# Fitting a nanobody to an anti-sigma factor antagonist

This site on an anti-sigma factor antagonist mixes greasy side chains with serines and charged residues. A binder has to cover the nonpolar surface while offering partners to the polar groups that it cuts off from water.

Target sequence: MEIEHRKDVKADIMTVKGRMDAITTAEFDKKIEEIIQQKGNTIIVDFSGLDYISSAGLRSILSASKKLKGKGGTIILTALKDVVRDVFEISGFSSILTIHESVEKALVEI

Starting nanobody (VHH): QVQLQESGGGLVQPGGSLRLSCAASGTISSISVLGWYRQAPGKERELVASIFRKSLIDYAESVEGRFTISRDNVKNTLYLQMNSLKPEDTAMYYCRDDLEESWGQGTQVTVSS

Structure prediction before any mutation:
Amino acid sequence: MEIEHRKDVKADIMTVKGRMDAITTAEFDKKIEEIIQQKGNTIIVDFSGLDYISSAGLRSILSASKKLKGKGGTIILTALKDVVRDVFEISGFSSILTIHESVEKALVEI
Amino acid sequence: QVQLQESGGGLVQPGGSLRLSCAASGTISSISVLGWYRQAPGKERELVASIFRKSLIDYAESVEGRFTISRDNVKNTLYLQMNSLKPEDTAMYYCRDDLEESWGQGTQVTVSS
Repeated sequence: MEIEHRKDVKADIMTVKGRMDAITTAEFDKKIEEIIQQKGNTIIVDFSGLDYISSAGLRSILSASKKLKGKGGTIILTALKDVVRDVFEISGFSSILTIHESVEKALVEI
Repeated sequence: QVQLQESGGGLVQPGGSLRLSCAASGTISSISVLGWYRQAPGKERELVASIFRKSLIDYAESVEGRFTISRDNVKNTLYLQMNSLKPEDTAMYYCRDDLEESWGQGTQVTVSS
């Protein structure tokens, strides 16, 4: 799994590539915590390169969402593709998380 | 509010087996991710296994092939079958509902001759 981070005027943007599973989610969790410590409160995640998500990956996203909400912030997911998109839509996660087609769309909406 | 209660821990010899149970009081949401965590003395609590619904399952590398997570929606219970136990598996084991952020009280597993 690869994570890249950049700051935009409106948000911190994380690009995630590869797999989110029990082996790799610790890296995602650590990056979320680092952004929060640097006073980021809106995090946009670009999942265009995400090929797979497990239950541990879903757990990490839920944990990040709750942590940010507790600090007045939010996490926004973008660019879900293929099987990963189906996991989020069929599972009902779209009812509790904000999901956009692209990072650009998310930036317009905030 | 979901309350969780673990059971099934105990003292077992290396190579032995235990089955942990986590009973929930109340309805677990269909979008909940359920998990087993463990904490050995002096170490951080770590994810052991997690399950979404009945089929999206993940294991820590150290337990894969030896442990099996499952859930019974009729009994509203989460299970962890632990086979081929090692002294390194000695820890307090906790179940968690990640959506509700609910923890159980924990059950001790001790693997020792």

Residues are numbered sequentially along each chain, with no antibody numbering scheme. Every structure here, and every verdict on whether an edit strengthens, weakens or maintains binding, comes from computation rather than measurement.

Each variant edits the best nanobody so far, called the reference, and is compared with it. The first reference is the starting design, which cannot be placed reliably on the target.

## The three binding loops

Q: What does I31W + D98S do in CDR1 and CDR3, where neither old residue has known contacts?

A: The variant ranks lower and is dropped. It too lacks a dependable pose, so contacts cannot explain the result.

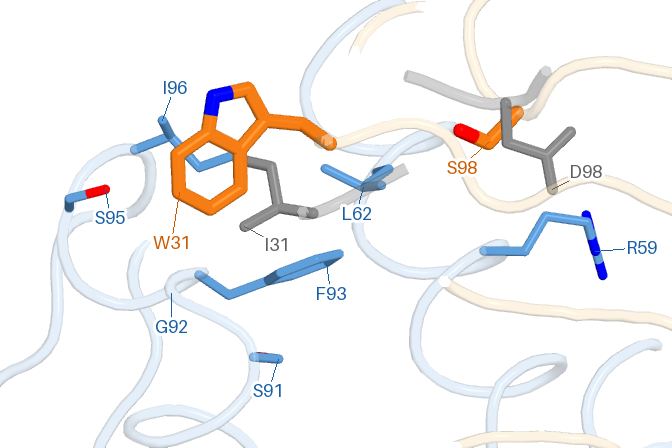
I31W + D98S near target R59, F93 and I96, with old side chains gray, new ones orange and target residues blue. Each close-up shows one of several predicted models, with close polar atoms joined by dashes; the discussion ignores those that don't recur across predictions.

Q: What about I31V + I51L + F52G + L99I, again at positions without known contacts?

A: Predicted affinity falls. Glycine removes a ring and may loosen CDR2, but with no settled pose the cause stays open.

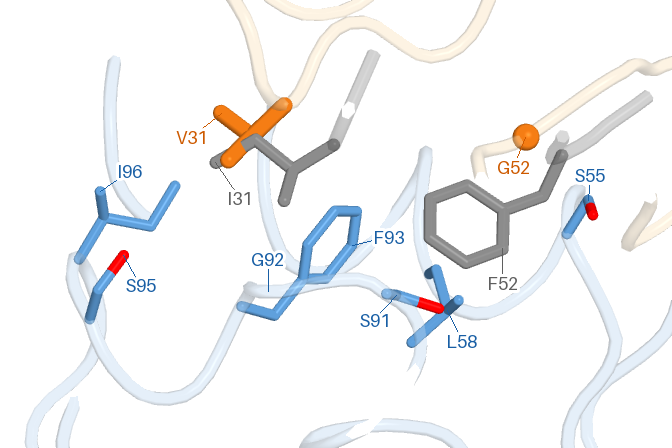
I31V + F52G near target L58, S91 and F93.

Q: How does the still unplaced starting design respond to V33D + F52I + L56F + L99P?

A: The set is predicted to be harmful, and the start remains the reference. Placement is still too uncertain to show why.

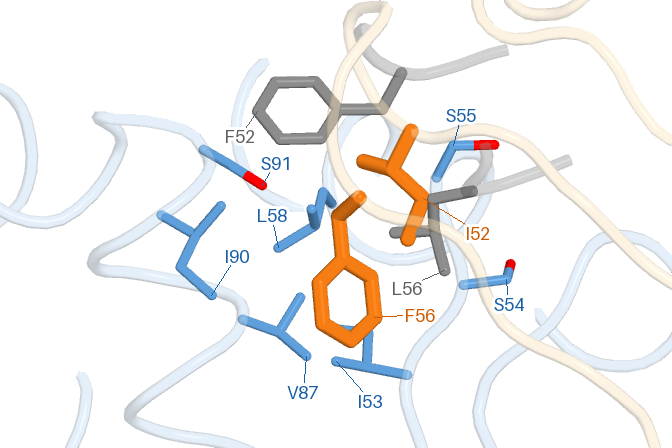
F52I + L56F near target S55, V87 and S91.

Q: V33I + L99F enlarges two nonpolar residues with no established partners. What follows?

A: Predicted affinity rises, and this variant becomes the reference. A pose emerges in which binder I33 rests against target S55, L58, R59 and F93. Binder F99 lies on target L62 and I96, and its backbone hydrogen-bonds to target K66. The larger side chains probably cover the helical surface better, though neither edit is tested alone.

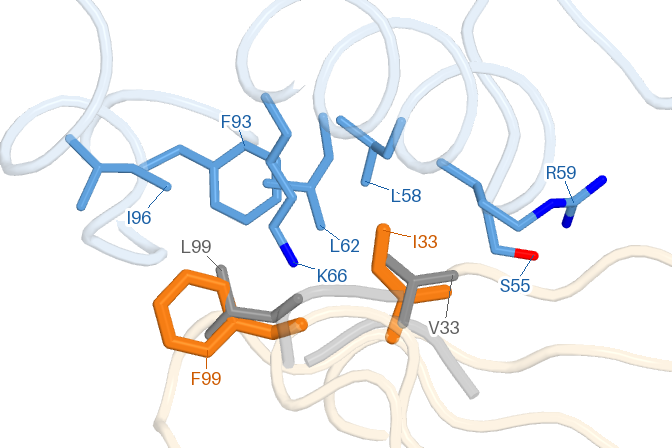
V33I + L99F among target L58, L62, K66 and F93.

## CDR1, CDR2 and the target helices

Q: What does I31L + F52H + R53S + I57L do? Binder I31 touches target G92, F93 and I96, and F52 touches target L58, S91 and F93. Binder R53 hydrogen-bonds to the target S91 backbone, while I57 grazes target Y52, S54 and S55.

A: The variant scores above the reference, and all four edits carry forward. In the binder, L31 keeps the same partners, H52 takes over the bond to target S91, S53 has no lasting contact and L57 stays peripheral.

Elsewhere, binder S50 gains a hydrogen bond to the target A56 backbone, and E61 meets target I23. Binder D58 comes close to the like-charged target D21, while D98 loses a backbone hydrogen bond and E101 a salt bridge, both with target K66. The gains around CDR2 may outweigh these costs, but no single edit can be credited.

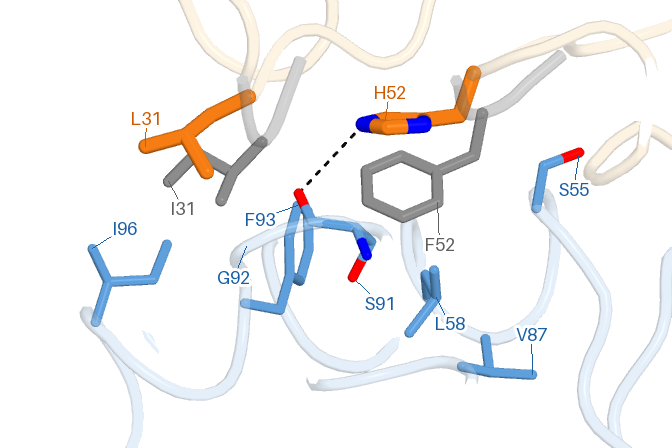
I31L + F52H beside target S91, G92, F93 and I96.

Q: Binder I33 now sits against target L58, R59 and F93, and I51 only brushes target S55. How does I33F + I51K fare?

A: Predicted affinity falls sharply, and no reliable pose remains. The ring may crowd the helix, or lysine may disturb a position that usually faces the nanobody's core.

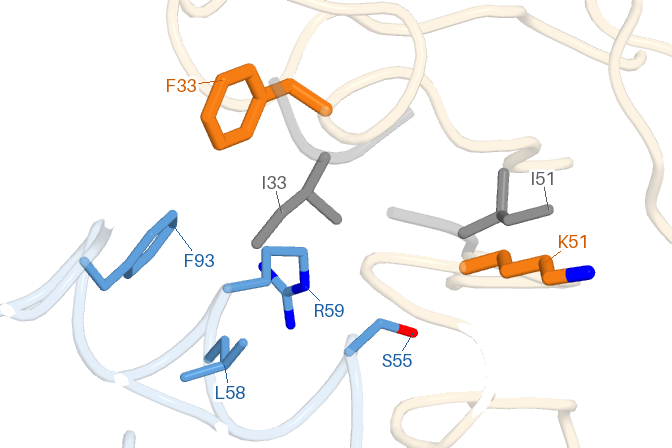
I33F + I51K laid onto the reference pose, near target S55, L58, R59 and F93.

Q: What comes of H52A + L57I, given that binder H52 bonds to the target S91 backbone and L57 skims target S54 and S55?

A: The variant ranks far lower and cannot be placed with confidence. Alanine cannot make histidine's hydrogen bond, a plausible cause, although the edit at 57 may contribute.

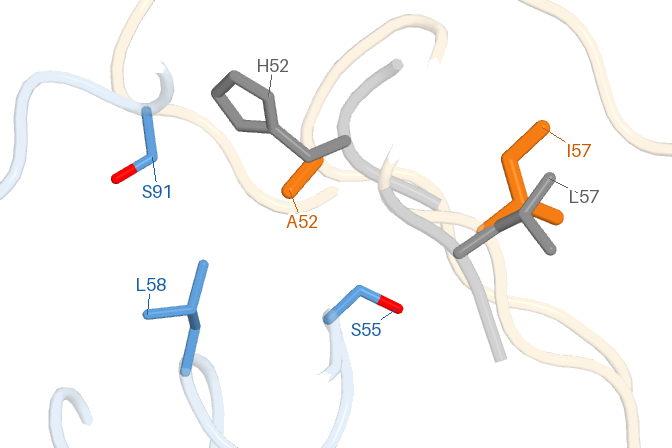
H52A + L57I near target S55, L58 and S91.

## Around target S54 and S55

Q: What is the effect of L56K + L57F + D58M + D98E? Binder L56 nestles against target S54, S55, L58 and V87, with L57 at the fringe and D98 on target R59. Binder D58 hydrogen-bonds to target S54 and the A22 backbone, and through its own backbone to target S55.

A: It is predicted to be very harmful, leaving no trustworthy pose. Lysine brings charge to a partly greasy patch and methionine removes aspartate's oxygens, so both probably mismatch their surroundings.

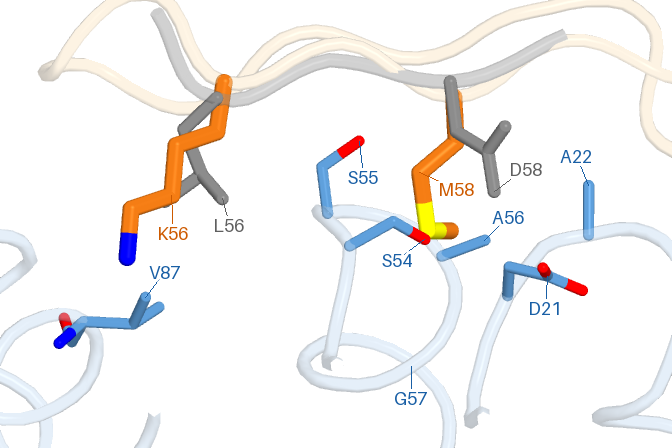
L56K + D58M laid onto the reference pose, near target A22, S54, S55 and V87.

Q: And S50E + D58A + Y59F + F99L? Besides the polar network of binder D58, this involves S50, bonded to target S55 and A56; Y59, just reaching target A22; and F99, on target L62 with a backbone bond to target K66.

A: Predicted affinity decreases greatly, and the placement becomes uncertain. Glutamate may be too long for the serine's space, and alanine cannot supply aspartate's side-chain bonds.

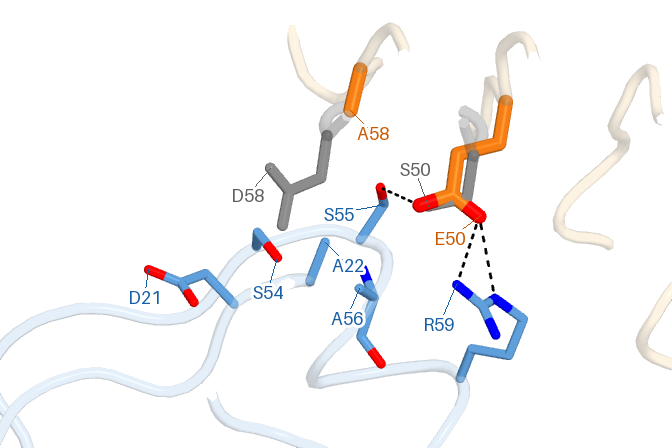
S50E + D58A near target A22, S54, S55 and A56.

Q: How does L56Y + L57K + D58E + F99I compare? The three old CDR2 residues lie along target S54 and S55, and binder F99 covers target L62.

A: It scores far below the reference, with no clear pose. Glutamate keeps the charge at 58 but may overshoot its partners, though any of the other edits could be responsible.

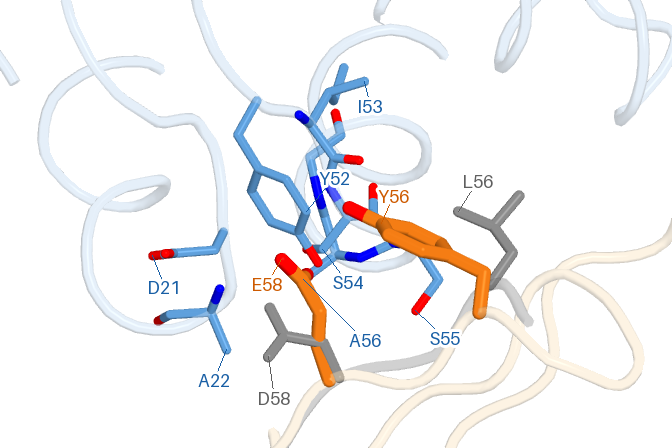
L56Y + D58E laid onto the reference pose, near target D21, A22, S54 and S55.

Q: What happens with I33L + D58Q, which alters the residue against target L58, R59 and F93 and the one bonded to target A22, S54 and S55?

A: Predicted affinity falls steeply, and the pose is no longer dependable. Removing the negative charge near target D21 is evidently not enough in this pairing. Exact shape may matter at one or both positions.

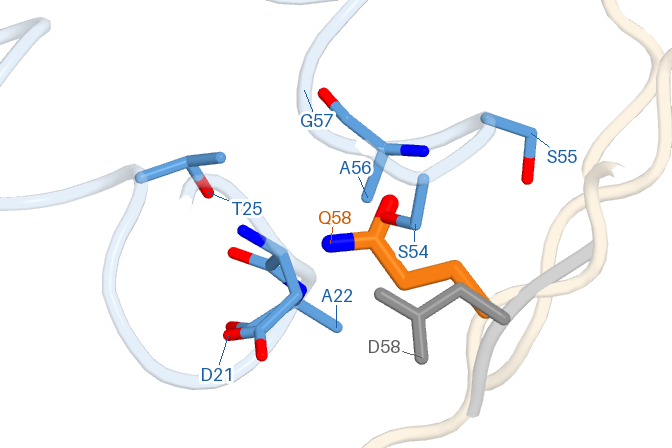
D58Q laid onto the reference pose, near target D21, A22 and S54.

Q: Binder I33 and L56 both touch target L58, and reach target F93 and V87 respectively. What does I33V + L56G do?

A: The pair is predicted to be strongly harmful and yields no settled pose. Both edits remove nonpolar bulk, which probably leaves this patch poorly covered.

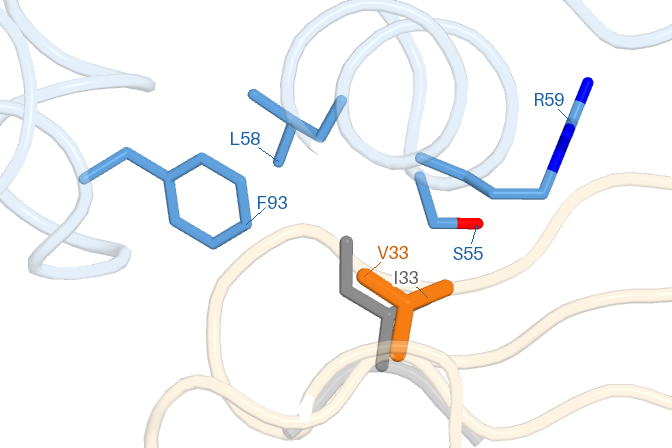
I33V beside target S55, L58, R59 and F93.

Q: What about L31I + D58Y + D98Q + F99I? The old residues meet, respectively, the target's G92, F93 and I96 patch, its A22 and S54 region, its R59, and its L62 and K66.

A: This variant ranks much lower, and its position on the target is unresolved. Tyrosine may be too bulky for the aspartate's niche, but four simultaneous edits obscure the cause.

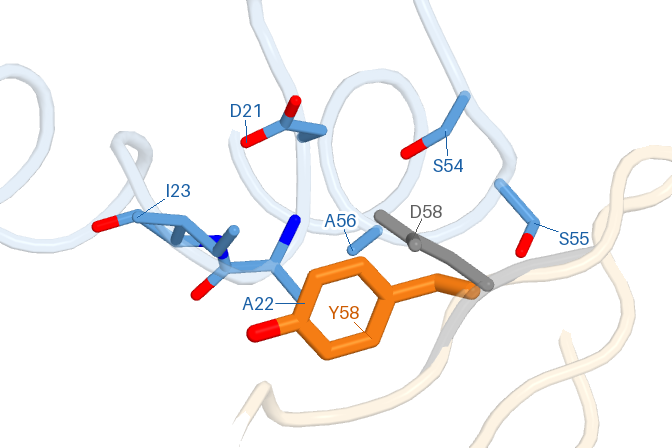
D58Y laid onto the reference pose, near target D21, A22, I23 and S54.

## CDR3 and target K66

Q: Binder E100 hardly reaches target K66, and E101 leans on it without a salt bridge. What does E100V + E101D change?

A: Predicted affinity increases, making this the new reference. Binder V100 still only grazes target K66, but D101 now forms a salt bridge with that lysine, and the backbone of binder D98 regains its hydrogen bond to it. The shorter acid may position its charge better, although the valine could also help by reshaping the loop.

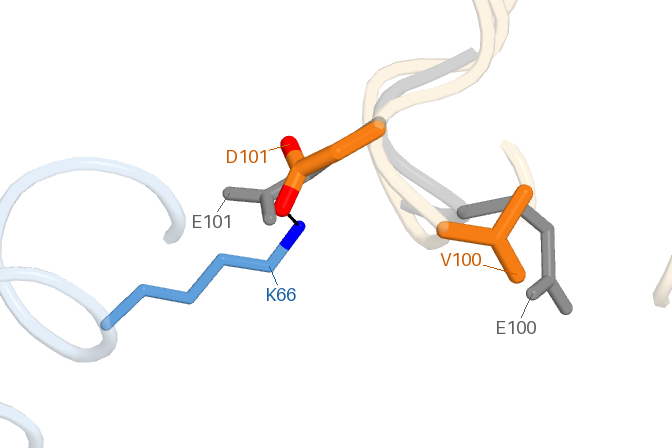
E100V + E101D beside target K66.

Q: How does K54R + L56Y + D98E + D101E fare? Binder K54 has no stable partner, L56 lies by target L58 and V87, D98 meets target R59 and K66, and D101 pairs with target K66.

A: It scores far below the reference and loses its defined pose. All charges are preserved, so the likelier trouble is the added size of the side chains.

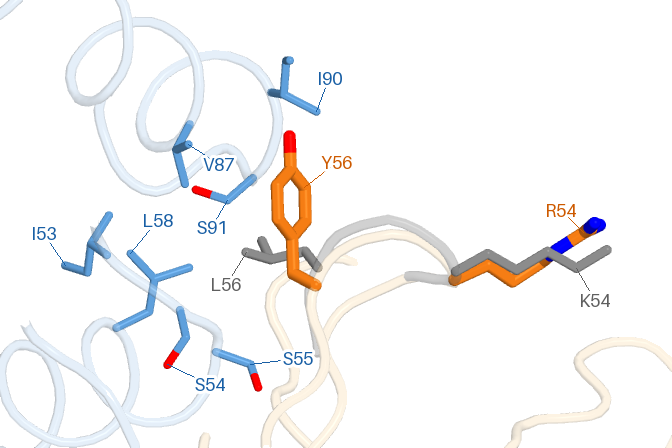
K54R + L56Y near target S54, S55, L58 and V87.

## CDR2 and its neighboring loops

Q: What results from S50F + L56K, where binder S50 hydrogen-bonds to target S55 and A56, and L56 contacts target S54, S55, L58 and V87?

A: Predicted affinity decreases sharply, with no credible placement. Phenylalanine trades a small hydroxyl for a bulky ring, and lysine puts charge beside nonpolar residues. Either could spoil the fit.

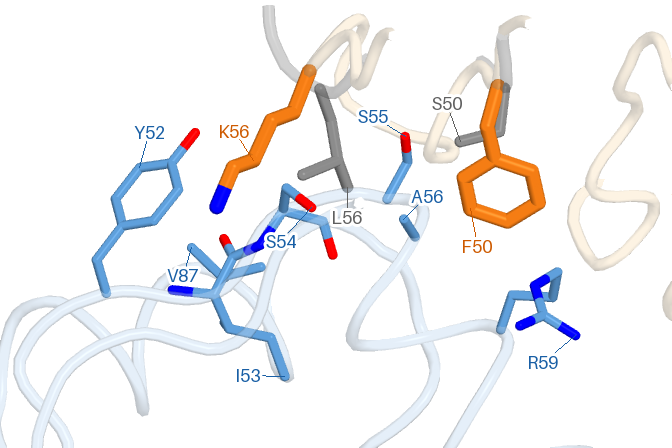
S50F + L56K laid onto the reference pose, near target S55, A56 and V87.

Q: What do the rings of H52F + L56W do in place of the histidine bonded to target S91 and the leucine against target L58 and V87?

A: The variant ranks far lower, though it retains a pose. Binder F52 touches target S91 and F93 but lacks the hydrogen bond. Binder W56 keeps leucine's partners, adds target I53 and makes a backbone hydrogen bond to target S55. The lost bond at 52, or strain from fitting tryptophan, may outweigh the extra contact.

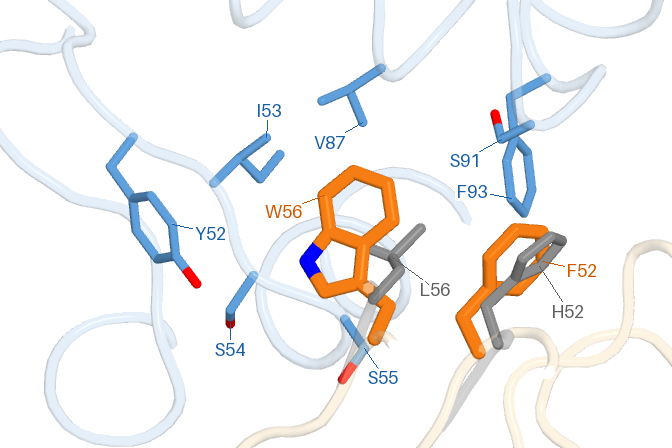
H52F + L56W among target I53, S55, V87, S91 and F93.

Q: How does L31F + H52V + D98E + D101G compare? Binder L31 covers target G92, F93 and I96, H52 bonds to target S91, D98 meets target R59 and K66, and D101 pairs with target K66.

A: The set is predicted to be very harmful, and no firm pose survives. Valine and glycine cannot reproduce the side-chain hydrogen bond and salt bridge, which may account for part of the loss.

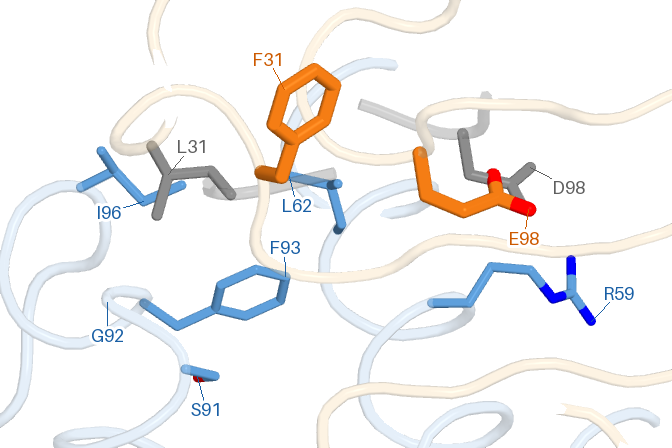
L31F + D98E near target R59, G92, F93 and I96.

## The interface as a whole

The best design carries I31L + V33I + F52H + R53S + I57L + L99F + E100V + E101D. It ranks far higher than the start, and its predicted interface is moderately confident.

Final sequence: QVQLQESGGGLVQPGGSLRLSCAASGTISSLSILGWYRQAPGKERELVASIHSKSLLDYAESVEGRFTISRDNVKNTLYLQMNSLKPEDTAMYYCRDDFVDSWGQGTQVTVSS

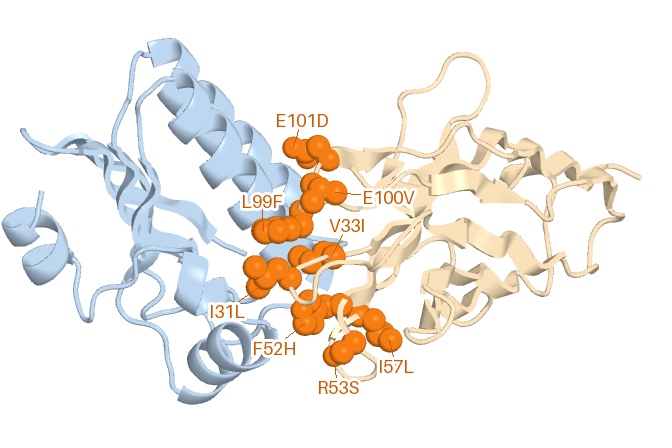
The final complex, with the target pale blue, the binder pale orange and side chains that differ from the start as orange spheres.

The predictions favor fitted nonpolar side chains over the target's greasy patch: leucine at binder 31 against target F93 and I96, isoleucine at 33 against target L58 and F93, leucine at 56 against target L58 and V87, and phenylalanine at 99 against target L62.

Around that patch they favor compact polar partners. Binder S50 and D58 bond to the target's S54 to A56 stretch, with D58 also reaching target A22, and binder H52 bonds to the target S91 backbone. Binder D101 pairs with target K66, supported by the backbones of binder D98 and F99, while framework E61 rests on target I23.

The predictions disfavor variants that put bulk at binder 50, replace H52 or D58, reshape I33, or place lysine, glycine or a large ring at 56. Because these edits always come in groups, each warning is an inference. Together they suggest that this target wants matched size and well-placed hydrogen bonds, and that preserving charge or adding contact does not suffice.